# Designing a nanobody against pyrimidine dimer DNA glycosylase

Target, pyrimidine dimer DNA glycosylase from Bacillota: MRLWHQDIIELLPRQQLLGQHRECCALRGNGWGRKHETVDYVFRYSPYRLFAYHQLVMEEMMERGYRVSKEWLIAEYRGMKCPRYDTLNPVDLETPIYPEHNQDYLQECLWNLKAKGIDLPINKIK

Starting nanobody, numbered sequentially along the chain: QVQLVESGGGLVQPGGSLRLSCVDSRSILEDADQNWYRQAPGKERELVAALFVDDDTKYADSVKGRFTISRDNAKNTVYLQMRDLKPEDTAVYYCNLEDVITGKPLPWGQGTQVTVSS

Predicted complex (target, then binder):
């Protein structure tokens, strides 16, 4: 389980993009706050940042012609099995949304994908 | 009608092996997470194994190293290979698909009985 670096979301192969959507859905719902070394930093920020990251994923999915469930576009929504937030206040977003999505993390993501036989077009990042 | 058809169950001795199959009539495996659940009498249904759309997997602690989930997209089939079976594995086994795009699970099938007994 991981959040791919936000700058490579638009370049992910179909399986990794859909997998990222599934993991965002899980983290917004019952996965929130569960100990996971690779995503522990996510829980130290407002859940609104996770929603903002998930929007990048869903925007790319919709650009590719997928029909994303409209409920996930609502910041308070946490899936059918998890009660919605009563209110989820927007926060000022940084660039990147998570400061952990730095250049070292980008290289880690690229190496992880390469180990899976996936070579992203590096010259198109950004 | 949506139909998931489980098969491959049966009676087996402790230490034996079985391979369960689940056939999806709608051919949506590429967009879905695939799961195997089991339910023993008087117990709640529990997740046994998951094969995610990105090929990552998850197993219940009680079956790690003994069970393997896999799929064959050409046959619209999900498998659960069970090895070193134990009496506590006795249950009705159900497969389930969850569409990753919509998040909607499909209806449960009838399941297949696995009985481990000497």

All structures and binding outcomes here are computed from modelled interfaces rather than measured.

## 1. F52Y

The CDR2 substitution F52Y is predicted to weaken binding relative to the starting nanobody. The binder's Phe52 lies against Arg22, on a helix of the target. Tyrosine adds only a hydroxyl, yet the variant cannot be placed reliably, so no contacts explain the decline. The starting sequence remains the working design.

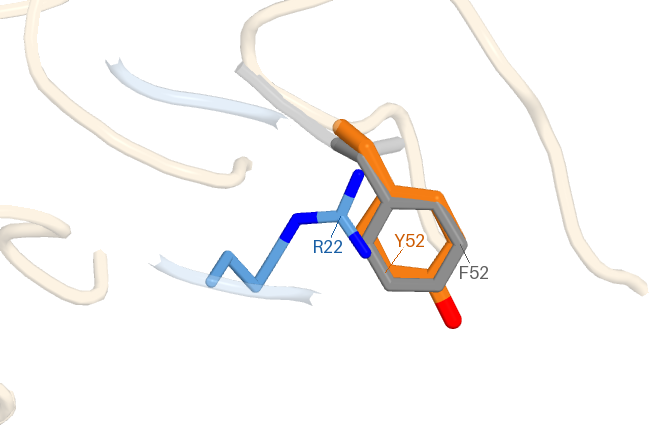
F52Y beside the target's Arg22, with the old side chain gray, the new one orange and target residues blue. Dashes in these pictures mark polar contacts in a single prediction; the discussion ignores those that don't recur across predictions.

## 2. G103M

With G103M, predicted engagement of the target intensifies. Gly103 in the binder's CDR3 has no lasting contact, whereas methionine rests against the target's Arg22 and Cys25. Its flexible, nonpolar side chain probably covers surface that glycine leaves bare. Met103 joins the working design.

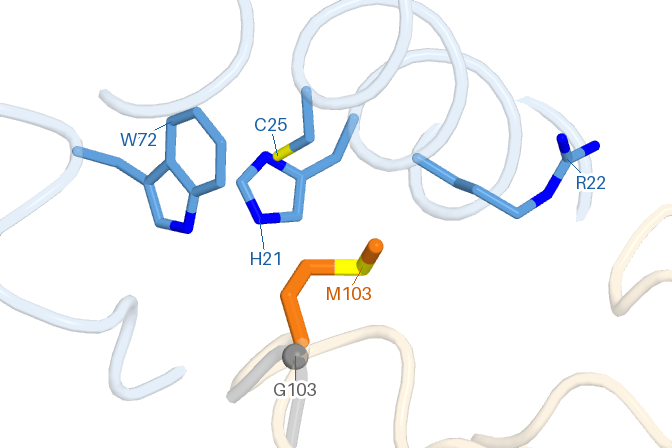
G103M with the target's His21, Arg22, Cys25 and Trp72.

## 3. D31Y + D54G

The affinity of D31Y + D54G is estimated to be far below that of the working design. The binder's Asp31 in CDR1 forms a salt bridge with the target's Arg14, and Asp54 in CDR2 forms one with Arg22, despite the target's acidic Glu23 nearby. The variant removes both carboxylates and has no dependable binding geometry. Lost charge pairing is a plausible cause, but neither substitution is tested alone. Both are discarded.

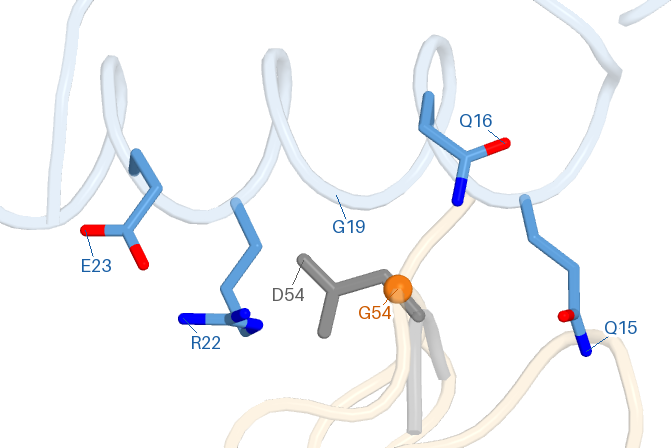
D54G with the target's Gln15, Gln16, Gly19, Arg22 and Glu23.

## 4. V53W + V100Q + I101D + M103W

The next design, V53W + V100Q + I101D + M103W, is predicted to bind much more weakly than the working design, which is retained. All four original residues touch the target. Val53 meets Leu18 and makes a backbone hydrogen bond to Gln15, Val100 meets Leu18 and Arg22, Ile101 meets Tyr66, and Met103 meets Arg22 and Cys25.

No convincing complex emerges. The tryptophans may be too bulky, or glutamine and aspartate too polar for these largely hydrophobic contacts; the effects cannot be separated.

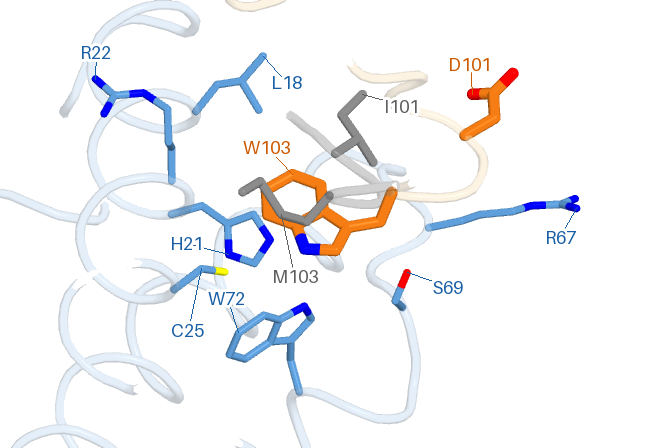
M103W and I101D, laid onto the earlier design's pose, with target residues including Leu18, Arg22, Cys25 and Arg67.

## 5. V100D

Against the working design, V100D likely loses on predicted binding by a wide margin. The binder's Val100 in CDR3 nestles against the target's Leu18 and Arg22, and with aspartate the placement becomes uncertain. An acid near an arginine can look attractive, but covering a charge with leucine costs it favorable contacts with water. This site seems to suit a compact nonpolar residue, and valine stays.

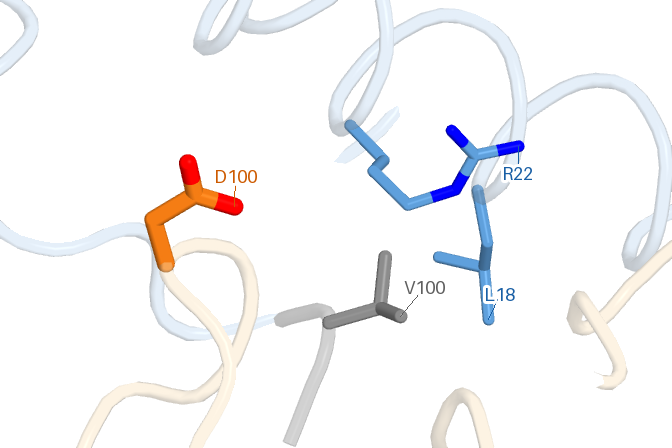
V100D, laid onto the earlier design's pose, with the target's Leu18 and Arg22.

## 6. D33L

Introduce D33L and the result is a steep decline in predicted binding. The binder's Asp33 in CDR1 makes a salt bridge with the target's Arg22. Leucine is similar in shape but uncharged, and the variant finds no well-defined position on the target. This suggests that the charge pair helps anchor the nanobody, and Asp33 is kept.

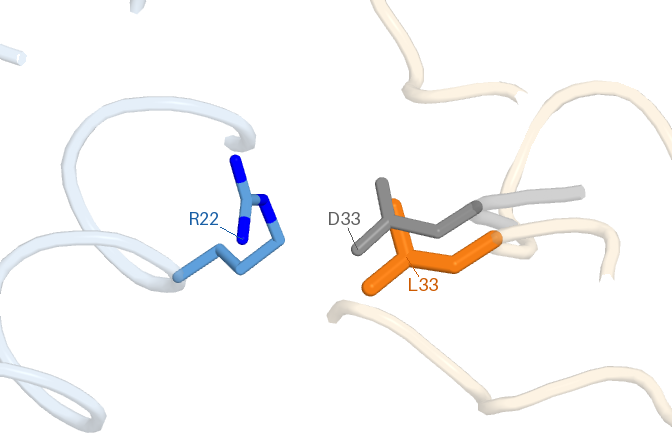
D33L beside the target's Arg22.

## 7. D31W + V100R

D31W + V100R, spanning CDR1 and CDR3, is predicted to weaken binding greatly and is dropped. Tryptophan removes the binder's salt bridge to the target's Arg14, while arginine puts a long, positive side chain where Val100 meets the target's Leu18 and Arg22. Crowding or repulsion could contribute, but with two substitutions and no trustworthy structure, the cause stays open.

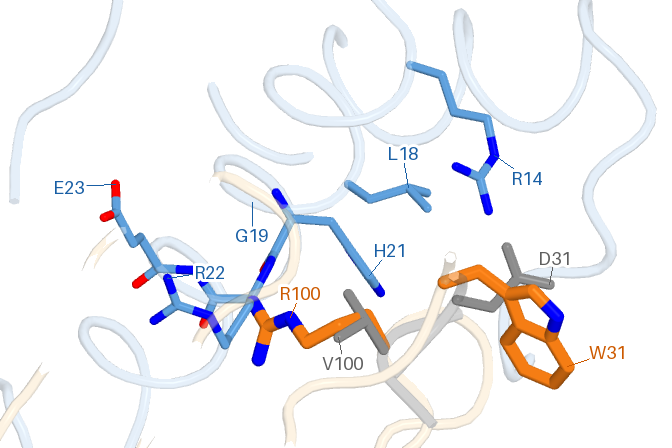
V100R and D31W, laid onto the earlier design's pose, with target residues including Arg14, Leu18 and Arg22.

## 8. D33E

With D33E, predicted engagement of the target wanes sharply. Glutamate preserves the charge that the binder's Asp33 offers to the target's Arg22, yet the complex is no longer modelled with confidence. Charge alone is apparently insufficient: one extra methylene may push the carboxylate out of position. The working design keeps aspartate.

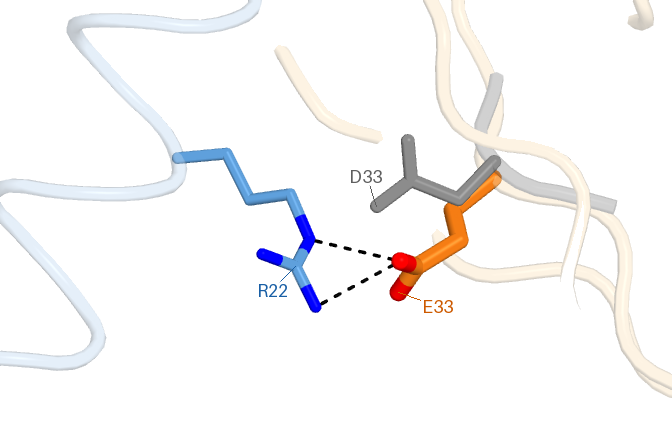
D33E beside the target's Arg22.

## 9. M103A

The M103A variant's affinity is estimated to be much lower than the working design's. Alanine probably cannot reach the target's Arg22 and Cys25 as the binder's Met103 does, and no stable placement is found. Lost reach may not be the whole explanation, since the starting nanobody has a modelled interface with only glycine here. Methionine is retained.

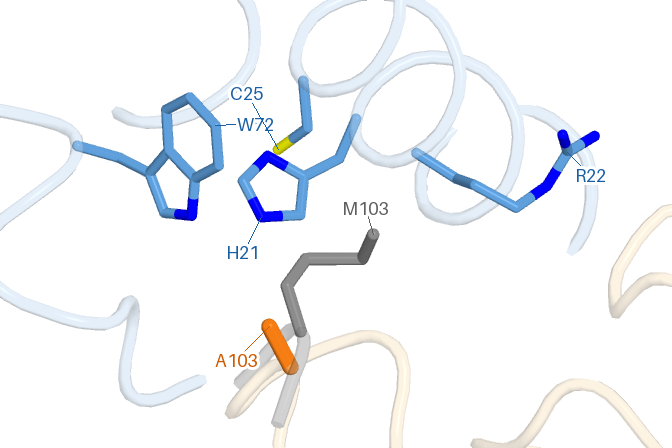
M103A with the target's His21, Arg22, Cys25 and Trp72.

## 10. D31Q + F52Y + I101L + K104T

The design D31Q + F52Y + I101L + K104T is predicted to bind about as strongly as the working design, which stays in place. The binder's Gln31 gives up the Arg14 salt bridge and only grazes the target's Arg14 and Leu18. Tyr52 keeps the Arg22 contact. Leu101 trades firm contact with Tyr66 for light touches on Leu18, His21, Met61 and the loop from Tyr66 to Ser69, and Thr104 loses lysine's faint contact with Ser69.

Elsewhere, the binder's Asp54 settles against the target's Gly19, while Asp56 approaches the like-charged Glu23. Gains and losses may cancel, but in this combination the Arg14 salt bridge appears dispensable and Tyr52 tolerable.

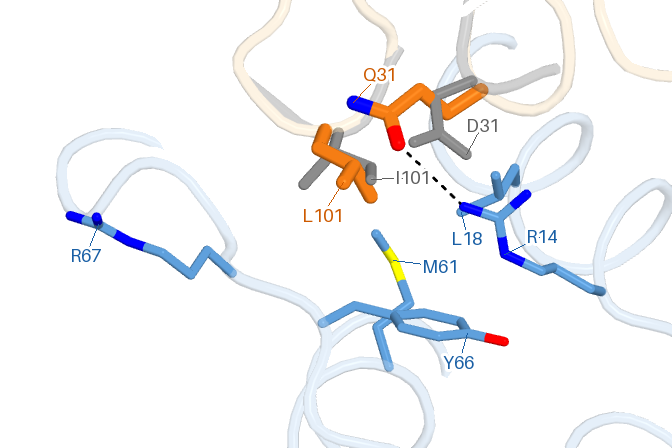
I101L and D31Q with the target's Arg14, Leu18, Met61, Tyr66 and Arg67.

## 11. F52Y + D54M + V100Y + I101V

Against the working design, F52Y + D54M + V100Y + I101V likely loses heavily on predicted binding, and it is set aside. The original residues contact the target's Arg22 (Phe52, Asp54 and Val100), Leu18 (Val100) and Tyr66 (Ile101). The variant's position is unresolved. It shares features with earlier large declines, namely losing the acid at 54 and replacing Val100, though neither is isolated here.

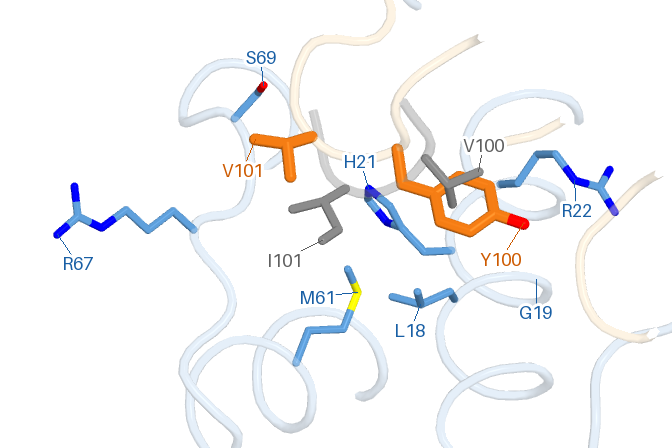
I101V and V100Y, laid onto the earlier design's pose, with target residues including Leu18, His21, Arg22 and Arg67.

## 12. E30R + D33A + F52D + I101V

Introduce E30R + D33A + F52D + I101V and predicted binding declines, so none is adopted. The binder's Glu30 makes a backbone hydrogen bond to the target's Arg14; Arg30 instead lies against that residue, bringing positive charges together. Ala33 touches Arg22 but cannot form a salt bridge. Asp52 now forms one, close to the target's acidic Glu23, and the binder's Glu98 adds another. Val101 meets Tyr66 and Arg67 and makes a backbone hydrogen bond to His21.

The other acids may partly stand in for Asp33, which would explain why this complex can still be modelled. The new like-charge pairings may contribute to the decline.

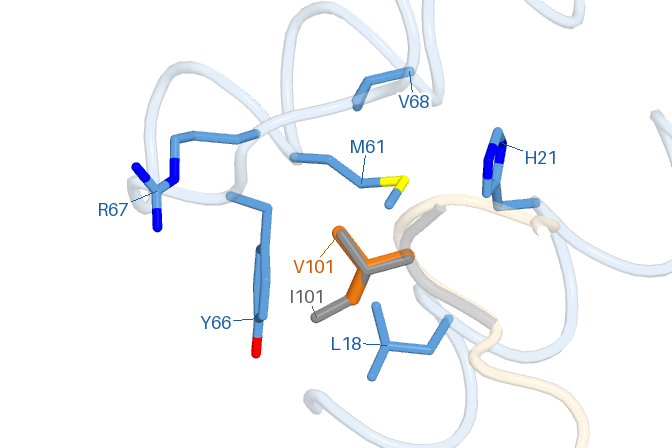
I101V with the target's Leu18, His21, Met61, Tyr66, Arg67 and Val68.

## 13. D33G

The CDR1 substitution D33G is predicted to weaken binding severely. Glycine removes the binder's side chain that pairs with the target's Arg22, and no reliable arrangement remains. Leucine, glutamate and glycine all fare poorly as single substitutions, suggesting that both aspartate's charge and its length matter. Asp33 stays.

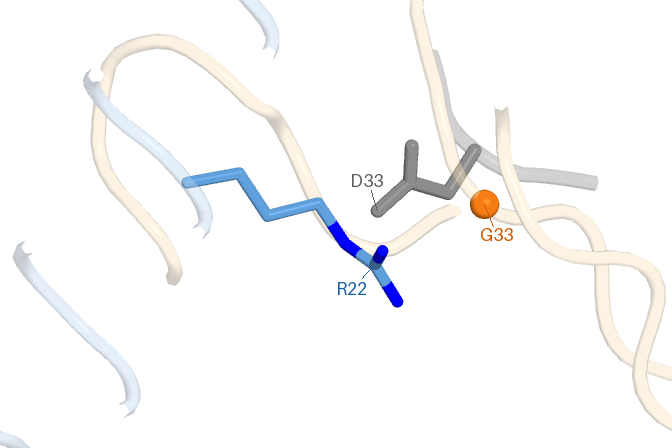
D33G beside the target's Arg22.

## 14. F52Y + V53I + D54E + E98L

With F52Y + V53I + D54E + E98L, predicted engagement intensifies, and all four enter the working design. The binder's Tyr52 still leans on the target's Arg22. Ile53 keeps the Leu18 contact and the backbone hydrogen bond to Gln15. Glu54 preserves the Arg22 salt bridge, remains near Glu23 and adds contact with Gln15, while the binder's Asp55 loses its hydrogen bond to Gln15. Position 98 has no persistent target contact before or after.

Slightly larger side chains of similar chemistry may fill the CDR2 interface better, but no single substitution can take the credit.

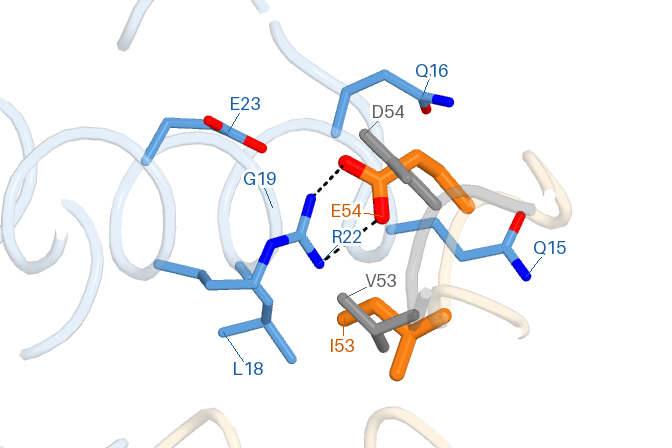
D54E and V53I with the target's Gln15, Gln16, Leu18, Gly19, Arg22 and Glu23.

## 15. D31N + Y52L

The affinity of D31N + Y52L is estimated to exceed that of the working design, and both substitutions are kept. The binder's Asn31 replaces the salt bridge to the target's Arg14 with a hydrogen bond. Leu52 maintains the Arg22 contact, and Asp55 regains its hydrogen bond to Gln15. Neither a charge at 31 nor a ring at 52 seems necessary, although the source of the gain is not isolated.

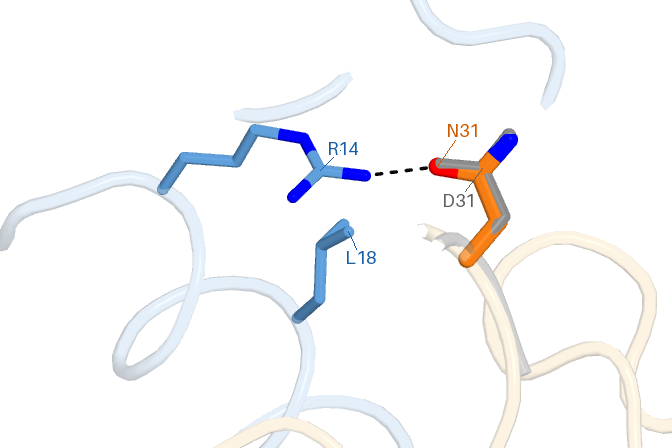
D31N with the target's Arg14 and Leu18.

## The final design

The best design overall carries D31N + F52L + V53I + D54E + E98L + G103M relative to the start. It is predicted to bind far better than the starting nanobody, with a confidently modelled interface.

Final sequence: QVQLVESGGGLVQPGGSLRLSCVDSRSILENADQNWYRQAPGKERELVAALLIEDDTKYADSVKGRFTISRDNAKNTVYLQMRDLKPEDTAVYYCNLLDVITMKPLPWGQGTQVTVSS

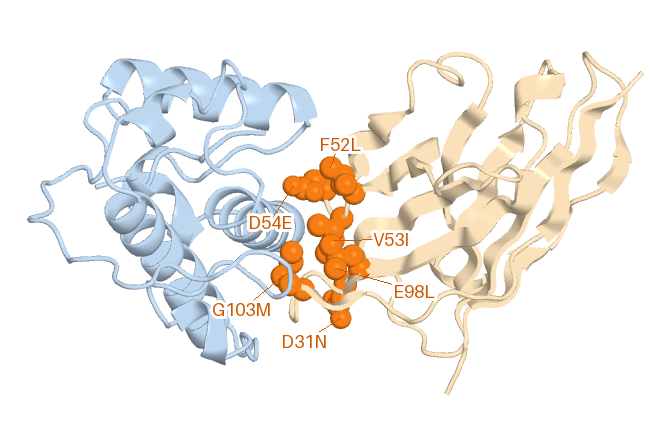
The final complex, with the target pale blue, the binder pale orange and side chains that differ from the start as orange spheres.

## What the predictions favor

The target's Arg22 is the hub, and the predictions favor surrounding it with acids and nonpolar side chains. In the binder, that means aspartate specifically at 33, an acid at 54, a hydrophobic residue such as leucine at 52, and methionine at 103, which also reaches Cys25.

The target's Leu18 and Tyr66 appear to suit aliphatic residues, here Ile53, Val100 and Ile101. Polar contacts complete the interface: the binder's Asn31 and the Glu30 backbone with Arg14, Asp55 and the Ile53 backbone with Gln15, Asp56 with Lys116, and Thr102 through a backbone hydrogen bond with Ser69.

The predictions argue most directly against replacing Asp33, shortening Met103 to alanine or putting aspartate at 100. Bulky residues at 31, 53, 100 or 103, and loss of the acid at 54, also look unfavorable, though that evidence comes only from combined substitutions.